The target is a DUF3006 domain-containing protein from Caryophanon: MPLTEYTLDRYEHDYAIFLKRPEECEQLLVHRSEMLGTAQAGDICTVIPQNGKFIVQVLSNKTKQVQHQAEDLLAKLRNKKKRT

The starting antibody Fv, with heavy (HC) and light (LC) chains each numbered sequentially: VH: QVQLQQPGAELVRPGASVKLSCKASGYDNDSYHINWFKQRPDQGLEWIGRIIARTGRIHYNQKFKDKAILTVDRSSSTAYMQLSSLTSEDSAVYYCTREDHDFPPTEKIEYWGQGTSVTVSS VL: DVVMTQTPLSLPVSLGDQASISCRSSQTNELPRRLNLSHWYLQKPGQSPKLLIYKTSNRASGVPDRFSGSGSGTDFTLKISRVEAEDLGVYFCSQVRVKPSTFGGGTKLEIK

In silico complex, binder last:
Amino acid sequence: MPLTEYTLDRYEHDYAIFLKRPEECEQLLVHRSEMLGTAQAGDICTVIPQNGKFIVQVLSNKTKQVQHQAEDLLAKLRNKKKRT
Amino acid sequence: QVQLQQPGAELVRPGASVKLSCKASGYDNDSYHINWFKQRPDQGLEWIGRIIARTGRIHYNQKFKDKAILTVDRSSSTAYMQLSSLTSEDSAVYYCTREDHDFPPTEKIEYWGQGTSVTVSS
Amino acid sequence: DVVMTQTPLSLPVSLGDQASISCRSSQTNELPRRLNLSHWYLQKPGQSPKLLIYKTSNRASGVPDRFSGSGSGTDFTLKISRVEAEDLGVYFCSQVRVKPSTFGGGTKLEIK
Repeated sequence: MPLTEYTLDRYEHDYAIFLKRPEECEQLLVHRSEMLGTAQAGDICTVIPQNGKFIVQVLSNKTKQVQHQAEDLLAKLRNKKKRT
Repeated sequence: QVQLQQPGAELVRPGASVKLSCKASGYDNDSYHINWFKQRPDQGLEWIGRIIARTGRIHYNQKFKDKAILTVDRSSSTAYMQLSSLTSEDSAVYYCTREDHDFPPTEKIEYWGQGTSVTVSS
Repeated sequence: DVVMTQTPLSLPVSLGDQASISCRSSQTNELPRRLNLSHWYLQKPGQSPKLLIYKTSNRASGVPDRFSGSGSGTDFTLKISRVEAEDLGVYFCSQVRVKPSTFGGGTKLEIK
């Protein structure tokens, strides 16, 4: 079965708040003491429950894809301002 | 400390677009959200949306998804909000805020810009 | 959307009085371990809002201890033990548990 992917949205005190991809409408709350691995806001992750903990792995290539899409949008909007 | 600089005022015509800026100064990192808020005297504060600076991932309030486009330029530490198809209902003060979400998590630190007053006038 | 209902809308006081402002949310803002994601802001005339109280009861940096917050679930209160002139302005509660983040309609603290 394919692994469920999440975006790490934010930290609230000792909770990491993950949003289930692709819709990002459902929250998964992971207490920091139960979190194995680290992530930064915006990272695309797998989050796998195991032995009362959650194994968090960042999917670096997918995270870079999101970054590149955002950079493309920014560039597109800058080029609209350069019309003569 | 982080300071958020916003232009004070923008005067625009109905039907036009405006691009509002929010420039951070001071020590900076990538693990933060930029939020945007609309304030009208008769309607209070409304959350427009938020962009994650490091990745550009955006969540919009559904009310504003066809009105606002959020971007961030990490090289200049500047966030932008473009508002389109302006009407008198868009006349408001617009604030940007920064929330840090570093790992390991820290206590809440929240920075507010001074706001941009947008006036849509025919 | 979570509706935040503030009362009163206007709160006239004399300097030195105690003031109390209530906020009710249409849904709980609580995460596990009693972590409540409700905040309070003060906006003085001509200024941006400033965070006073976060997570229901924690004072933001530089906020005097005459400000206190309490509550749980859906009901939240901000108290000012002795009102000073610098405390005048509009107070907003907010929730940030779920998107969109939402605010109360505001309470104007003013001199009678």

All structures and outcomes here come from computation, not from experiment.

Round 1. What do HC R54I, HC E107N and LC L31M do to the starting template? HC Arg54 salt-bridges target Asp43 and hydrogen-bonds to Gln40, Ala41 and Gln67. HC Glu107 has no steady partner, and LC Leu31 rests against target Leu29.

Prediction: The variant binds much more weakly, with no reliable pose. Isoleucine cannot reproduce arginine's polar network, one plausible cause.

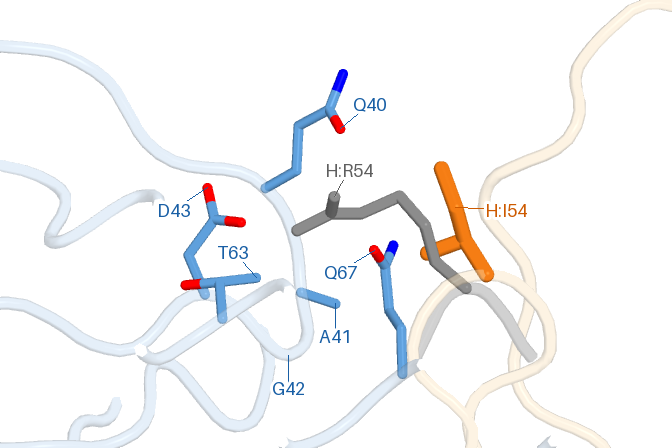
HC R54I overlaid on the earlier pose near target Gln40 and Asp43, with the old side chain gray, the new orange and the target blue. Dashes in these pictures mark polar contacts in a single prediction; a bond that most other predictions lack is treated as absent in the text.

Round 2. What if HC R54I comes with HC R50T and LC V96A? HC Arg54 and Arg50 pair with target Asp43 and Asp9 respectively, while LC Val96's backbone bonds to target Arg10.

Prediction: Binding is far weaker and the pose uncertain. Removing positive partners for the target's aspartates probably hurts.

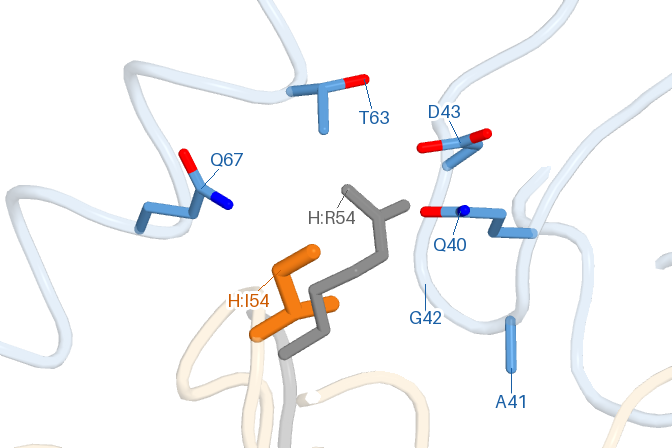
HC R54I overlaid on the earlier pose, beside target Asp43 and Gln67.

Round 3. How do HC G56V, HC R57Y and LC R33L fare? HC Gly56 grazes target Ala70, HC Arg57 salt-bridges target Glu24, and LC Arg33 hydrogen-bonds to target His31.

Prediction: This design binds much more weakly and cannot be placed reliably. Lost polar contacts or crowding at HC position 56 could be responsible.

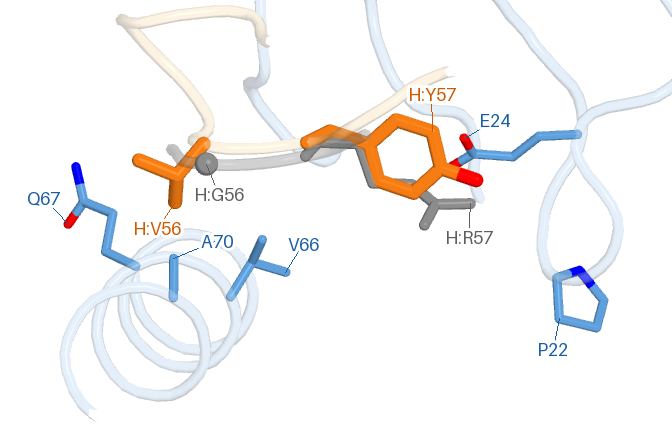
HC R57Y and G56V overlaid on the earlier pose near target Glu24 and Ala70.

Round 4. What follows from HC D28T and HC H101N? HC Asp28 makes no steady contact, while HC His101 lies against target Arg10 and bonds to Tyr11's backbone.

Prediction: The variant binds more tightly and becomes the template. HC Asn101 keeps those contacts and also nestles against target Tyr11, while HC Thr28 stays unengaged. The compact amide may fit better, though neither swap is tested alone.

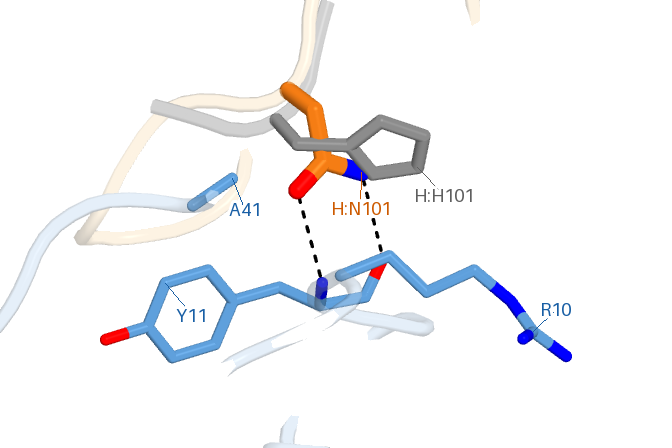
HC H101N with target Arg10, Tyr11 and Ala41.

Round 5. What about LC N29F and LC V96Y? LC Asn29 lacks a steady partner, and LC Val96 holds target Arg10 through its backbone.

Prediction: Much weaker binding results. LC Phe29 finds no partner and LC Tyr96 loses the backbone bond, perhaps because its ring displaces the loop. New contacts from HC Glu107 to target Glu12 and His13 do not compensate.

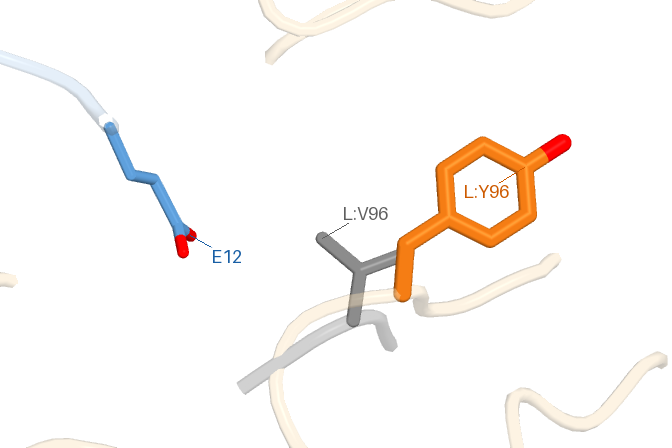
LC V96Y with target Glu12.

Round 6. How does the template respond to HC K108Y and LC P32N? HC Lys108 has no steady contact; LC Pro32 meets target Tyr15 through packing and a backbone hydrogen bond.

Prediction: It binds far more weakly. With no dependable pose, the contacts cannot explain why.

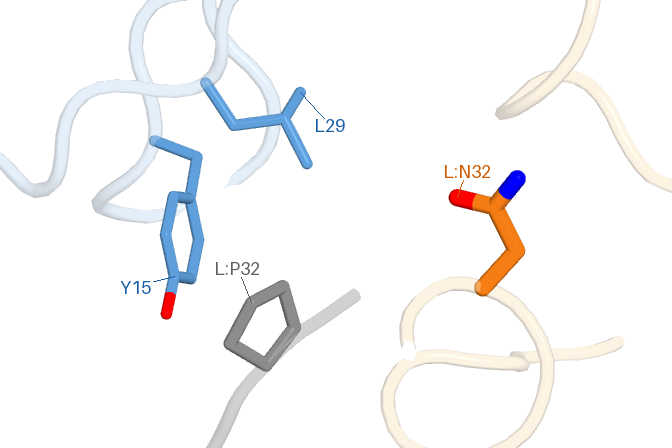
LC P32N overlaid on the earlier pose near target Tyr15 and Leu29.

Round 7. What happens with LC L37I and LC K55L? LC Leu37 leans on target Glu12, and LC Lys55 hydrogen-bonds to target His13.

Prediction: The antibody binds much more weakly. Neither new residue keeps a steady contact, plausibly because isoleucine branches differently and leucine lacks lysine's hydrogen-bonding tip.

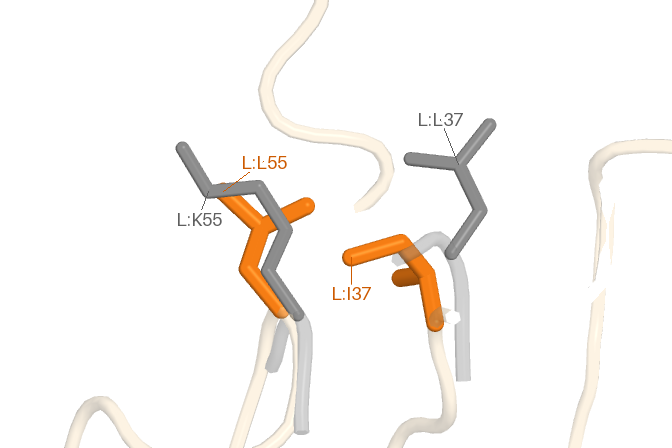
LC K55L and L37I, with the old binder overlaid on the new pose.

Round 8. Where do HC R57N, HC P104Y and LC R33H lead? HC Arg57 pairs with target Glu24 but sits near positive Arg21. HC Pro104 brushes target Arg32, and LC Arg33 now touches target His31 and salt-bridges Glu34.

Prediction: Binding is about the same, so the template stays. HC Asn57 makes only glancing contacts, HC Tyr104 lies against target Tyr11 and Arg32, and LC His33 bonds to target Tyr15. These gains may offset the lost salt bridges.

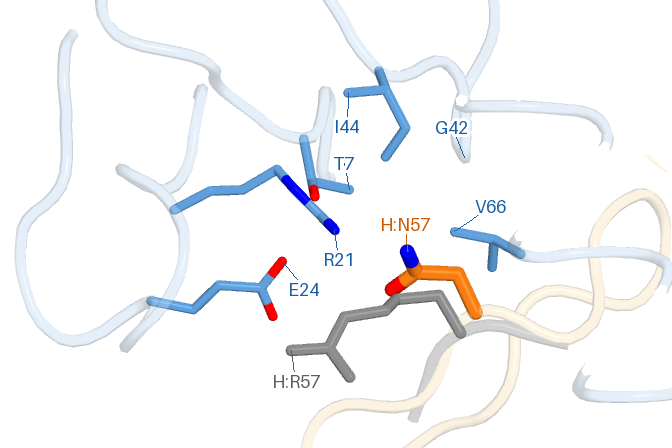
HC R57N with target Arg21, Glu24 and Val66.

Round 9. What do HC N101M and LC V96T change? HC Asn101 contacts target Arg10 and Tyr11, and LC Val96's backbone bonds to that same arginine.

Prediction: The design binds more weakly. HC Met101 still touches target Arg10 but loses the bond to Tyr11's backbone, and LC Thr96 only skims target Arg10. Either missing hydrogen bond could matter.

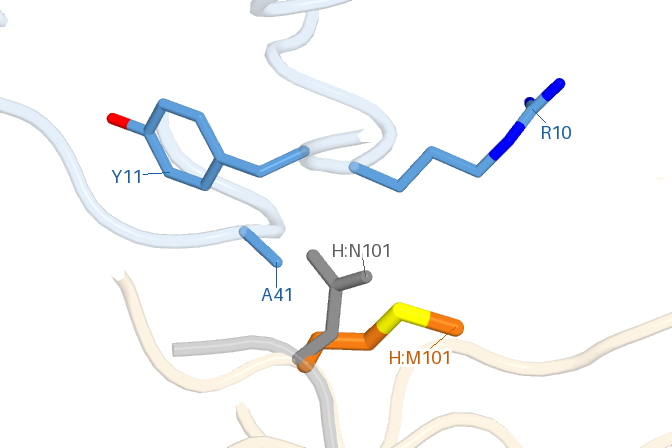
HC N101M with target Arg10, Tyr11 and Ala41.

Round 10. How about HC D102N, LC L37I and LC R97K? HC Asp102 grazes target Tyr11, LC Leu37 touches target Glu12, and LC Arg97 hydrogen-bonds to target Gln27.

Prediction: Binding weakens. HC Asn102 remains marginal, LC Ile37 again loses contact, and LC Lys97 trades target Gln27 for a salt bridge to Glu12. The new pairing apparently fails to cover the losses.

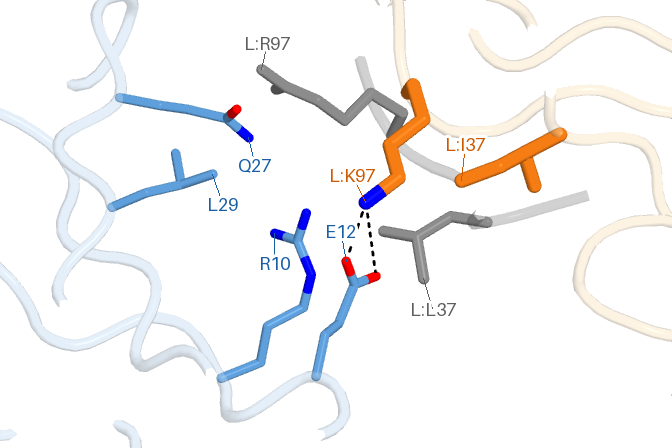
LC R97K and L37I with target Glu12 and Gln27.

Round 11. What comes of HC F103L and LC L35R? HC Phe103 sits against target Tyr11 and Arg32, and LC Leu35 against target His13 and Tyr15.

Prediction: This variant binds more weakly. Both positions disengage, and HC Asn101 loses its hydrogen bond. These losses probably outweigh new bonds from LC Arg34 to target Glu12 and Gln27.

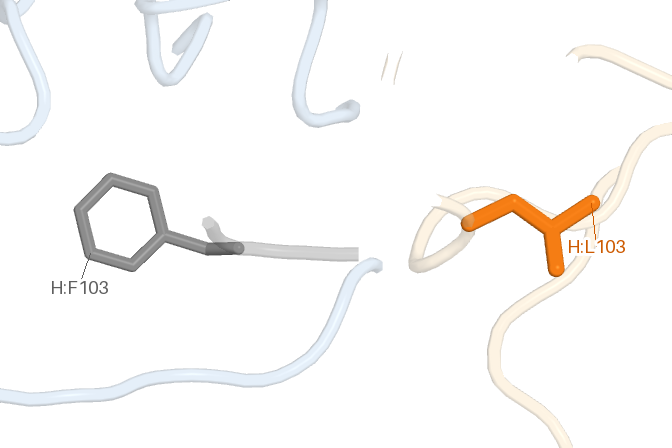
HC F103L, with the old binder overlaid on the new pose.

Round 12. What is the effect of HC G56M, HC F103I and LC L31M? HC Gly56 brushes target Ala70, HC Phe103 meets target Tyr11 and Arg32, and LC Leu31 touches target Tyr15 and Leu29.

Prediction: Binding is far weaker, and no reliable pose emerges. Added bulk at the glycine or altered packing may contribute, but the swaps cannot be separated.

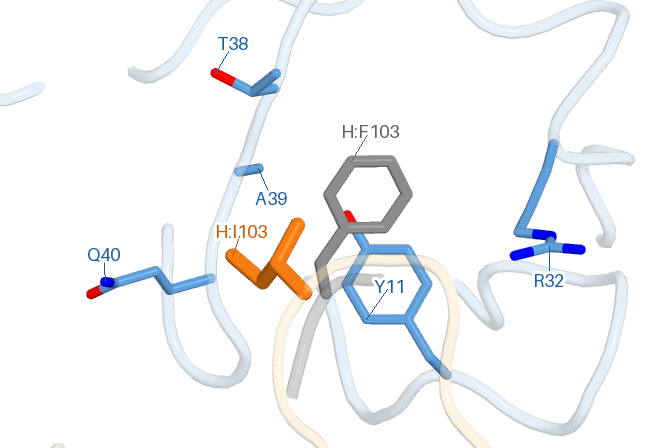
HC F103I with target Tyr11, Arg32 and Thr38.

Round 13. How do HC E107A, LC E30V and LC P32N play out? Neither glutamate has a steady partner, while LC Pro32 engages target Tyr15.

Prediction: The antibody binds more tightly, and all three swaps enter the template. HC Ala107 and LC Val30 stay unengaged, while LC Asn32 settles against target Leu29. LC Leu31 gains target Ile17 and Gln27, and LC Arg34 gains target Tyr15, suggesting a better-seated loop. LC P32N also appears in round 6, so the accompanying swaps seem to matter.

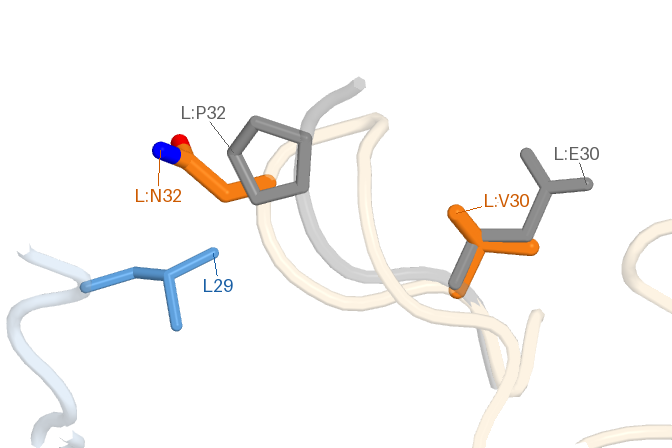
LC P32N and E30V near target Leu29, with the old binder overlaid on the new pose.

Round 14. What if HC P104D joins LC R34G? HC Pro104 skims target Arg32, and LC Arg34 lies against target Tyr15 and Leu29.

Prediction: The variant binds much more weakly, without a dependable pose. Glycine removes a packing side chain and may loosen the loop, though the aspartate could also contribute.

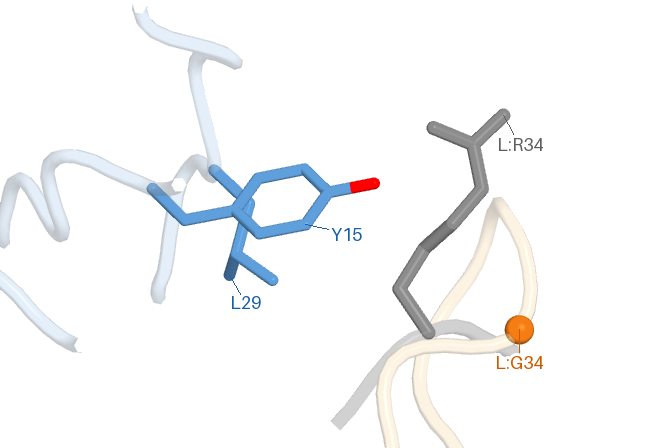
LC R34G with target Tyr15 and Leu29.

Round 15. What do HC R54N, HC N101G and LC N32D bring? HC Arg54 engages target Gln40, Ala41, Asp43 and Gln67; HC Asn101 meets target Arg10 and Tyr11; LC Asn32 touches target Leu29.

Prediction: The design binds far more weakly, in a different pose. HC Asn54 and LC Asp32 lose steady contact, and HC Gly101's backbone bonds to target His13. Losing several anchors together likely lets the antibody shift.

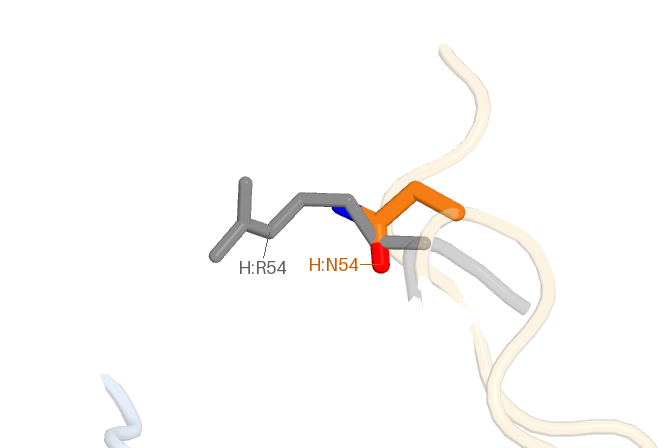
HC R54N, with the old binder overlaid on the new pose.

Round 16. What results from HC T55N, LC L31N and LC R97V? HC Thr55 rests on target Gly42 and Gln67, LC Leu31 covers target Ile17, Gln27 and Leu29, and LC Arg97's backbone bonds to target Gln27.

Prediction: Binding is much weaker, with the placement uncertain. A polar asparagine may poorly suit the largely hydrophobic patch under LC position 31, though no swap is isolated.

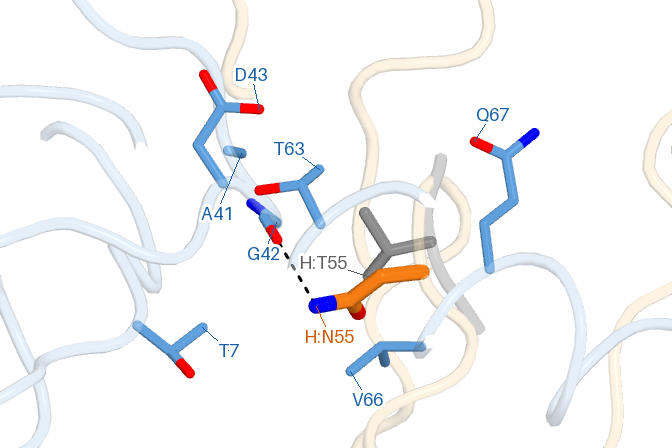
HC T55N with target Gly42, Asp43 and Gln67.

The best design, from round 13, carries HC D28T, H101N and E107A with LC E30V and P32N, and is predicted to bind much more tightly than the start: VH: QVQLQQPGAELVRPGASVKLSCKASGYTNDSYHINWFKQRPDQGLEWIGRIIARTGRIHYNQKFKDKAILTVDRSSSTAYMQLSSLTSEDSAVYYCTREDNDFPPTAKIEYWGQGTSVTVSS VL: DVVMTQTPLSLPVSLGDQASISCRSSQTNVLNRRLNLSHWYLQKPGQSPKLLIYKTSNRASGVPDRFSGSGSGTDFTLKISRVEAEDLGVYFCSQVRVKPSTFGGGTKLEIK

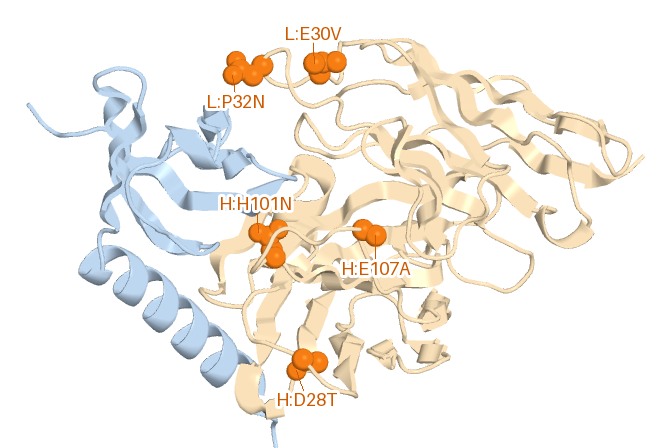
The final complex, with the target pale blue, the binder pale orange and the changed side chains as orange spheres.

The predictions favor arginines at HC 50 and 54, facing target Asp9 and Asp43, and a compact hydrogen-bonding asparagine at HC 101 beside target Tyr11's backbone. HC Arg57 pairs with target Glu24 but seems more replaceable. HC Ile52 and Thr55 fit around target Gly42, while the untested framework residues HC Ile69, Thr71 and Asp73 meet the target's helical Leu73, Leu74 and Leu77.

On the light chain, they favor leucines at 31 and 35, with Asn32 and Arg34, covering the target's Tyr15, Ile17 and Leu29 patch. They also favor retaining LC Leu37, Val96 and Arg97.

Swaps to avoid, judging only from combinations, include removing HC Arg54, enlarging HC Gly56 and stripping the LC packing side chains. Variants replacing HC Phe103 are also predicted to bind more weakly, although it is not among the final design's steady contacts.